The binder covers a surface where a helical segment of the target meets several loops and strands, mixing hydrophobic side chains with charged ones. The target is fatty acid-binding protein, liver-like isoform X1, from Dryophthorinae, and the binder is an antibody Fv. All structures and binding effects here are computed predictions, not measurements.

Target sequence: MGLEGKYEEVKSEGFEAFFKALSAGRPEGQQPRGPPKTPNKSLSISINGDQVTVDRGEEFKPTYTLNKEVDVQGLGGKPVKTKAALAGDQLTVESTDENGTFKRVYALAGSELTVTYSSSKSGVPQATRVFKKL

Starting design: VH: EVQLLESGGGLVRPGGSLRLSCAASEFTFSSYYMVWVRQAPGKGLEWVSAISGDGSSTYYADSVKSRFTISRDNSKNTLYLQMNSLRAEDTAVYYCARKDLDTGVALDLWGRGTLVTVSS VL: QSVLTQPPSVSAAPGQKVAVSCSGSSSDPDFFIVSWYQQLPGTAPKLLIYDNDYRASGIPDRFSGSKSGTSATLGITGLQTGDEADYYCGTPDFFSQSWVFGGGTRLTVL

Numbering is sequential along each chain. Binder residues carry VH or VL, and unprefixed residues belong to the target. Each variant is built on and compared with the incumbent, the best design so far.

## Variant 1

In VH Tyr59Gly + VL Ser26Gly + VL Asp28Asn + VL Phe95Ala, the first two residues replaced only graze the target. VL Asp28 lies against Phe60 and forms a salt bridge with Arg104, while VL Phe95 rests on Ser95, Asp97 and Phe102.

The mutations compromise predicted affinity, and the variant cannot be placed reliably on the target. Losing the salt bridge or the aromatic ring could be responsible.

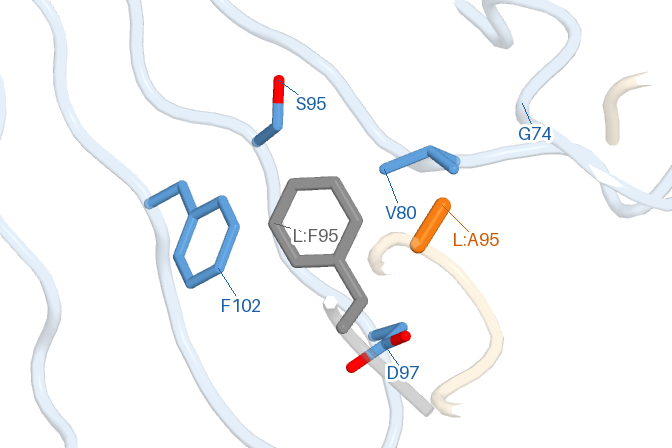
VL Phe95Ala is overlaid on the earlier pose near Ser95, Asp97 and Phe102, with the old side chain gray, the new one orange and target residues blue. Throughout, dashed lines are the polar contacts of just the one model drawn; only those that persist from model to model count as bonds in the text.

## Variant 2

VL Ser27Asn + VL Asp28Phe + VL Asp93Asn + VL Phe94Tyr alters a peripheral serine and the partner of Arg104. It also replaces VL Asp93, which contacts Leu75, and VL Phe94, which meets Phe19 and Leu22.

With these changes, modelled binding weakens. The geometry is uncertain, but removing acidic groups or bringing a hydroxyl to a hydrophobic helix face may be costly.

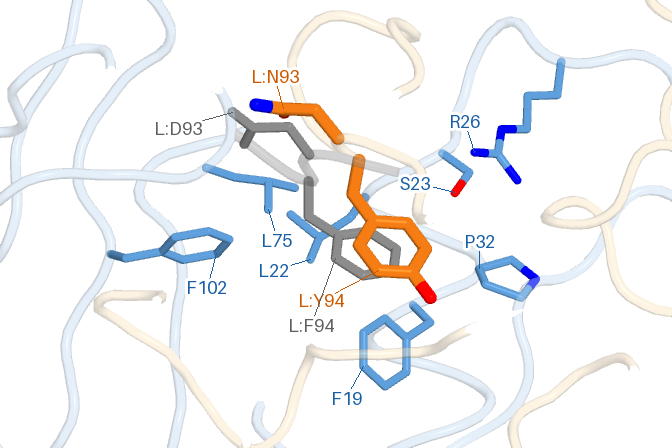
VL Phe94Tyr and VL Asp93Asn are shown with Phe19, Leu22 and Leu75.

## Variant 3

VL Phe95Met exchanges the ring lying against Ser95, Asp97 and Phe102 for a flexible thioether.

The variant is predicted to bind on par with the incumbent and is not retained. Methionine keeps Ser95 and Phe102 and trades Asp97 for Val80, while VL Asp93 gains hydrogen bonds to the Leu75 and Gly76 backbone. Aromaticity appears dispensable here.

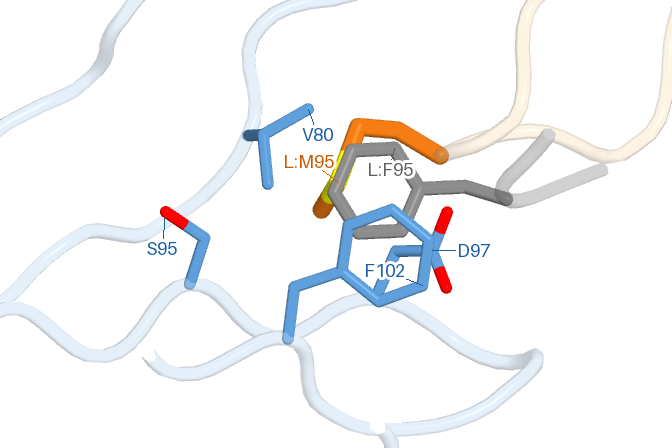
VL Phe95Met is shown with Val80, Ser95, Asp97 and Phe102.

## Variant 4

VH Ser31Arg + VH Leu101Gly + VH Gly104Phe + VL Phe95Met combines the same methionine with heavy-chain changes. Beforehand, VH Ser31 has no stable contact, VH Leu101 leans on Pro27 and VH Gly104 skims Ser23.

After these mutations, the binder is expected to hold the target more tightly, and it becomes the incumbent. VH Phe104 nestles among Glu16, Phe19, Lys20 and Pro36, with a backbone hydrogen bond to Ser23. VH Arg31 and VH Gly101 make only glancing contacts, while VH Asp102 now reaches Gln30 and Gln31. Because the methionine alone is neutral, burial of the new ring is a plausible cause, though it is not isolated.

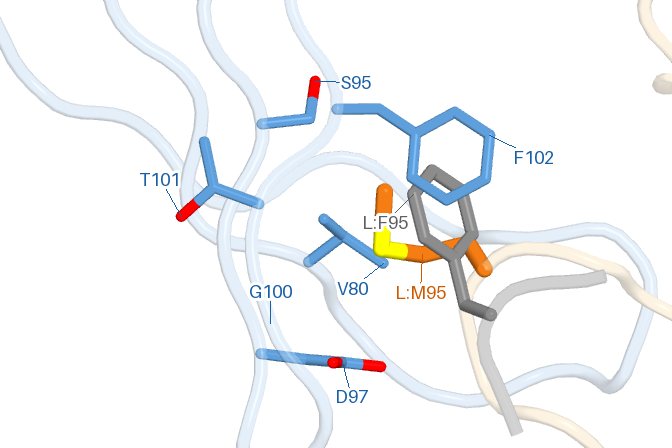
VL Phe95Met is shown with Ser95, Asp97, Gly100 and Phe102.

## Variant 5

VL Asp28Gly + VL Pro92Asn + VL Asp93Thr + VL Gln97Glu replaces the aspartates that engage Arg104 and the backbone of Leu75 and Gly76. The proline and glutamine contact the target only lightly.

As a result, computed affinity decreases sharply, and no dependable binding mode emerges. Lost polar anchors and looser loops may both contribute.

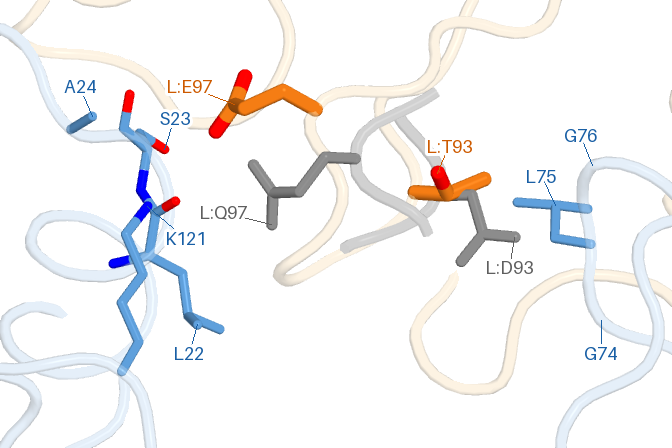
VL Asp93Thr and VL Gln97Glu are overlaid on the earlier pose near Leu22, Leu75, Gly76 and Lys121.

## Variant 6

In VH Thr28Asn + VH Gly101Pro + VH Leu107Tyr + VL Gln97Asn, the threonine and leucine lack stable contacts. VH Gly101 brushes Lys20, Gly25 and Pro27, and VL Gln97 borders Leu22, Asn99 and Lys121.

The combination reduces predicted affinity. VH Pro101 settles against Pro27, but hydrogen bonds from VH Asp102 to Gln31 and from VL Asp93 to Leu75 disappear. Proline may restrict a CDR-H3 conformation that glycine permits.

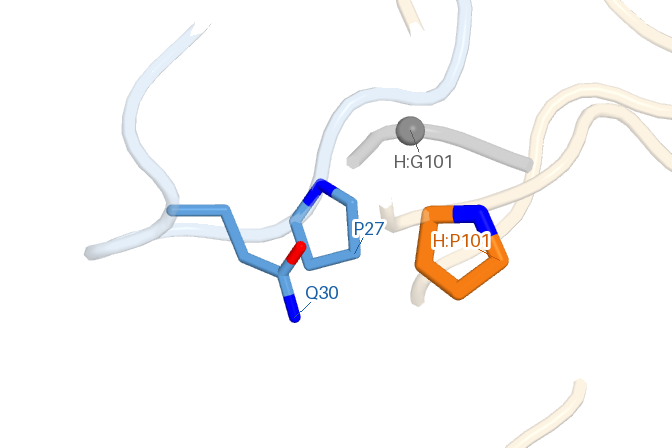
VH Gly101Pro is shown with Pro27 and Gln30, with the earlier binder overlaid on the new pose.

## Variant 7

VH Tyr59Phe + VL Phe31Met + VL Asp93His + VL Ser96Pro changes a tyrosine and a serine that contact Asn99, along with the aspartate holding the Leu75 loop. VL Phe31 sits among Phe18, Phe19, Phe102 and Tyr117.

With this set, modelled binding weakens greatly, leaving the new contacts unresolved. Methionine may fit the aromatic cluster poorly, and histidine and proline may disrupt CDR-L3 hydrogen bonding.

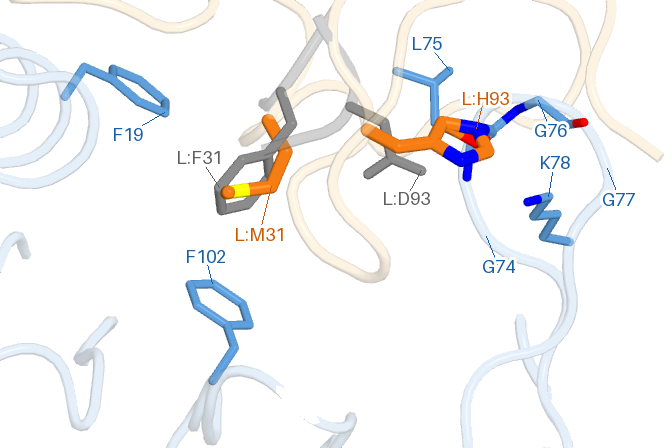
VL Phe31Met and VL Asp93His are shown with Phe19, Leu75, Gly76 and Phe102.

## Variant 8

The mutations are VH Tyr32Gly + VL Ser27Met + VL Ser96Arg + VL Gln97Asn. VH Tyr32 rests on Pro27, the VL Ser96 backbone bonds to Asn99, and the other two residues make marginal contacts.

Predicted to be the better binder, this variant becomes the incumbent. VL Met27 covers Gly76, VL Arg96 lies along Lys78 and VL Asn97 hydrogen-bonds to Lys121, while VH Gly32 gives up Pro27. Broader coverage of the Leu75 loop may outweigh that loss. The asparagine also occurs in variant 6, so it does not guarantee a gain.

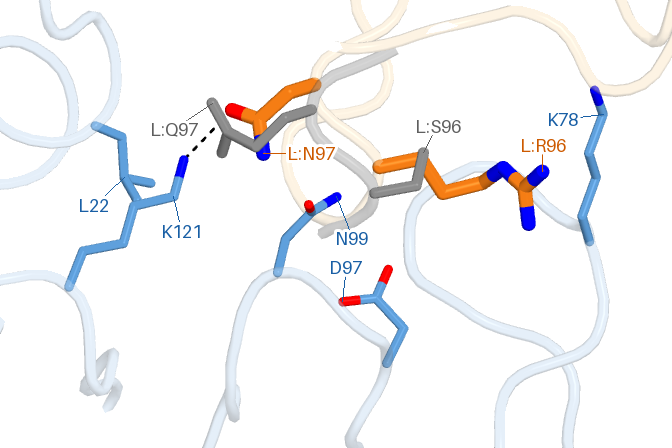
VL Ser96Arg and VL Gln97Asn are shown with Lys78, Asn99 and Lys121.

## Variant 9

In VH Tyr33Val + VH Ala106Gly + VL Met27Ser + VL Met95Phe, only the alanine lacks a stable contact. VH Tyr33 meets Ala24 and Gly25, VL Met27 meets Gly76, and VL Met95 meets Leu75, Thr96 and Asp97.

Afterward, the binder is expected to hold the target far more loosely, in no well-defined orientation. The neutral exchange in variant 3 points toward the other mutations, although the remodelled CDR-L3 may no longer accommodate phenylalanine.

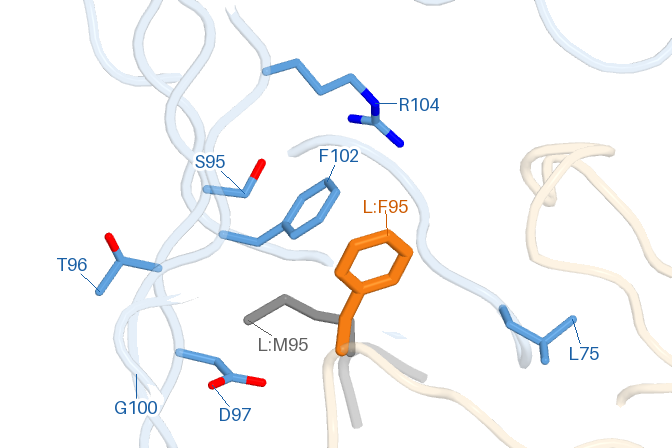
VL Met95Phe is shown with Leu75, Thr96, Asp97 and Phe102.

## Variant 10

VH Gly32Tyr + VH Phe104Gly + VL Met27Ser + VL Met95Phe reverts the same methionines and a glycine that skims Gly25. It also removes the ring contacting Phe19, Lys20, Arg33 and Pro36.

Computed affinity falls steeply as a result, and the complex is poorly defined. Vacating the surfaces beside the helix and Gly76 is a likely cost.

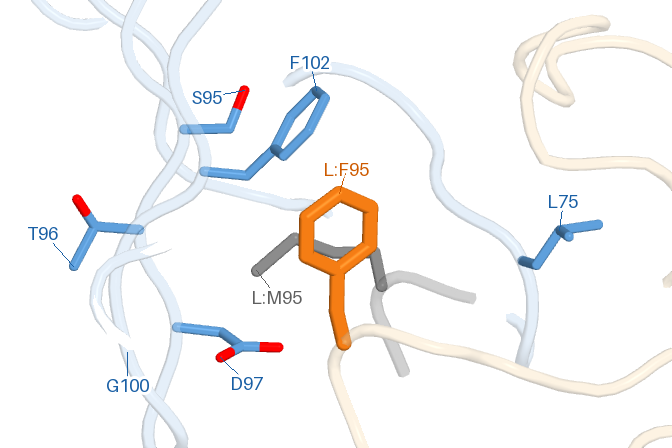
VL Met95Phe is shown with Leu75, Ser95, Asp97 and Phe102.

## Variant 11

The mutations are VH Gly32Gln + VL Ser26His + VL Asp51Trp + VL Tyr54Glu. VH Gly32 borders Gly25, and the VL Ser26 backbone bonds to Gln73. Arg33 is grazed by VL Asp51 and held by VL Tyr54 through packing and a hydrogen bond.

These mutations compromise predicted affinity despite new contacts. VL His26 engages Glu59 and Gln73, VL Trp51 covers Arg33 and Pro36, and VL Glu54 pairs with Lys37, while VH Gln32 finds no lasting partner. The lost Arg33 hydrogen bond and a new repulsion between VH Asp62 and Glu98 may outweigh the additions.

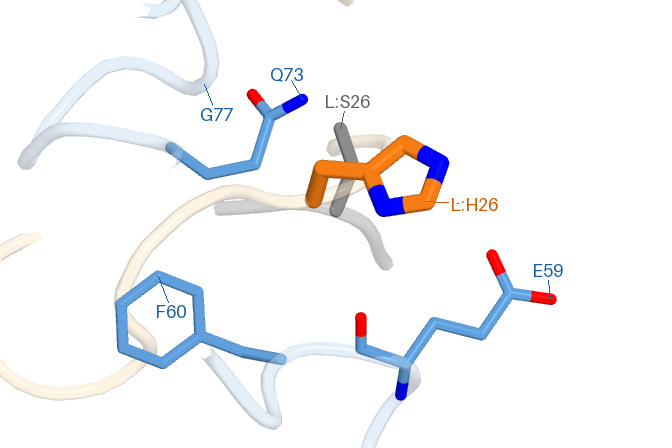
VL Ser26His is shown with Glu59, Phe60 and Gln73.

## Variant 12

VH Gly32Tyr + VH Gly101Leu + VH Phe104Gly + VL Met27Ser enlarges two glycines at the edge of the Pro27 loop. It also removes the ring beside Phe19 and the methionine over Gly76.

With these reversions, modelled binding weakens markedly and no clear placement remains. VL Met95 is intact here, suggesting that the changes shared with variant 10 matter in their own right.

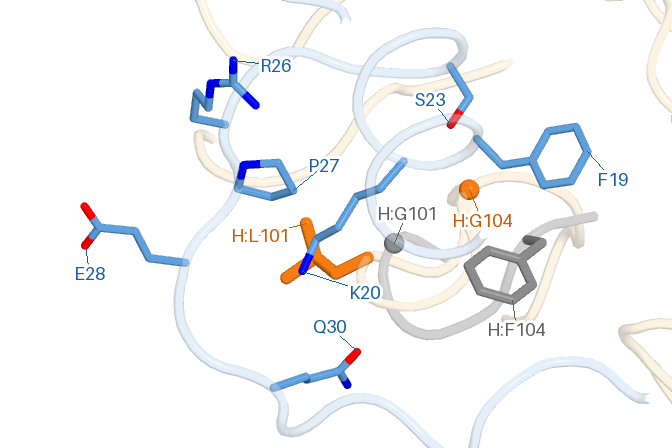
VH Phe104Gly and VH Gly101Leu are shown with Phe19, Lys20, Ser23 and Pro27.

## Variant 13

VL Phe31Tyr adds a hydroxyl to the ring surrounded by Phe18, Phe19, Leu75, Phe102 and Tyr117.

The variant is predicted to be a better binder and becomes the incumbent. Tyrosine keeps these contacts except Tyr117, against which VL Asp30 now rests while gaining a salt bridge to Arg104. VL Asp28 also reaches Gly74. The hydroxyl has no evident hydrogen-bond partner on the target, so the benefit may come from repositioning CDR-L1.

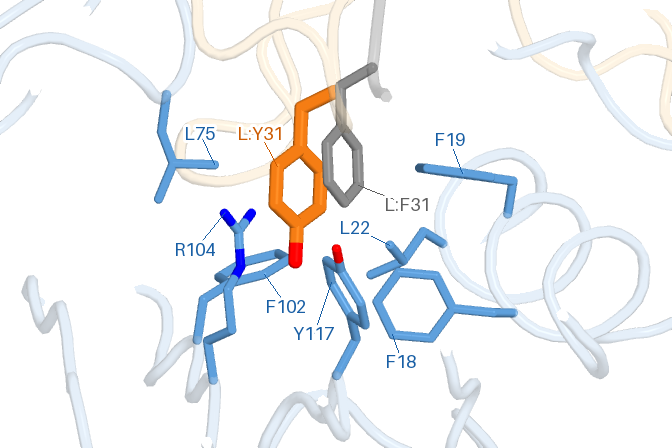
VL Phe31Tyr is shown with Phe18, Phe19, Phe102, Arg104 and Tyr117.

## Variant 14

In VH Tyr33Phe + VH Gly101Ile + VL Asp53Thr + VL Arg96Pro, the glycine has no persistent contact. VH Tyr33 touches Ala24, VL Asp53 pairs with Lys37, and VL Arg96 bonds to the backbone of Leu75, Lys78 and Pro79.

After these changes, the predicted hold is far looser and the orientation uncertain. Proline cannot donate arginine's hydrogen bonds and threonine lacks aspartate's charge, either of which could explain the loss.

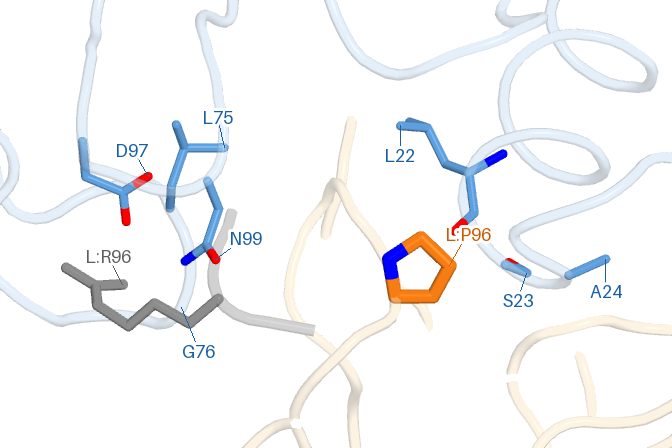
VL Arg96Pro is overlaid on the earlier pose near Leu75, Gly76 and Asn99.

## Variant 15

VH Arg31Tyr + VH Thr103Phe + VL Ser26Tyr + VL Met95Tyr introduces aromatic rings throughout. The threonine and serine are peripheral, VH Arg31 contacts Glu28, and VL Met95 sits among Leu75, Val80, Ser95, Asp97 and Phe102.

As a result, computed affinity drops sharply, with no trustworthy model of the new contacts. Crowding at the site occupied by methionine is one possible cause.

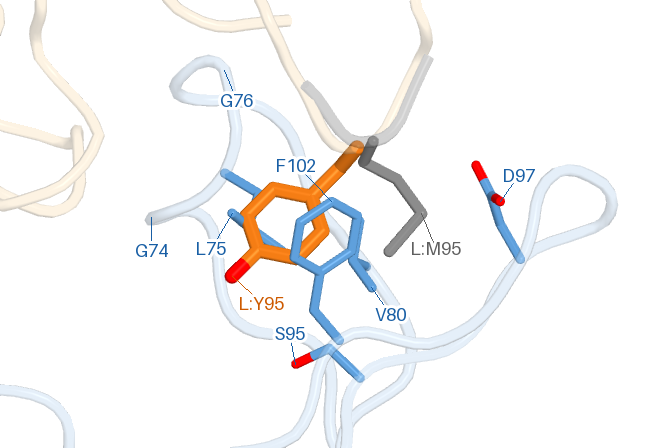
VL Met95Tyr is overlaid on the earlier pose near Leu75, Val80 and Phe102.

## Final design and target preferences

Variant 13 is the best design overall, with a confidently modelled interface and much better predicted binding than the start. It carries VH Ser31Arg + VH Tyr32Gly + VH Leu101Gly + VH Gly104Phe + VL Ser27Met + VL Phe31Tyr + VL Phe95Met + VL Ser96Arg + VL Gln97Asn.

Final sequence: VH: EVQLLESGGGLVRPGGSLRLSCAASEFTFSRGYMVWVRQAPGKGLEWVSAISGDGSSTYYADSVKSRFTISRDNSKNTLYLQMNSLRAEDTAVYYCARKDGDTFVALDLWGRGTLVTVSS VL: QSVLTQPPSVSAAPGQKVAVSCSGSSMDPDYFIVSWYQQLPGTAPKLLIYDNDYRASGIPDRFSGSKSGTSATLGITGLQTGDEADYYCGTPDFMRNSWVFGGGTRLTVL

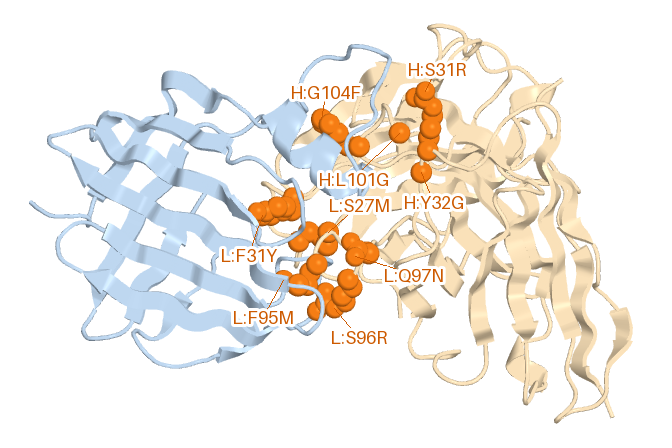
The final complex shows the target in pale blue and the binder in pale orange, with side chains that differ from the start as orange spheres.

The predictions favor aromatic side chains around Phe19, supplied by VL Tyr31, VL Phe94 and VH Phe104. Beside them, acidic VL Asp28 and VL Asp30 complement the basic patch of Arg56, Arg104 and Arg129, while VL Asp51 and VL Asp53 pair with Arg33 and Lys37. Around the Leu75 loop, they favor flexible hydrophobic VL Met27 and VL Met95, a retained VL Asp93, and VL Arg96 as a hydrogen-bond donor to the target backbone. Only the gain from VL Tyr31 is isolated, so the other preferences are inferred from contacts and combined mutations.

On the same evidence, the predictions disfavor replacing VL Asp28, VL Asp93 or VH Tyr33, shrinking VH Phe104 or VL Met27, enlarging VH Gly101, and placing proline at VL position 96. They favor bulk where it fills available hydrophobic surface while leaving the polar anchors intact.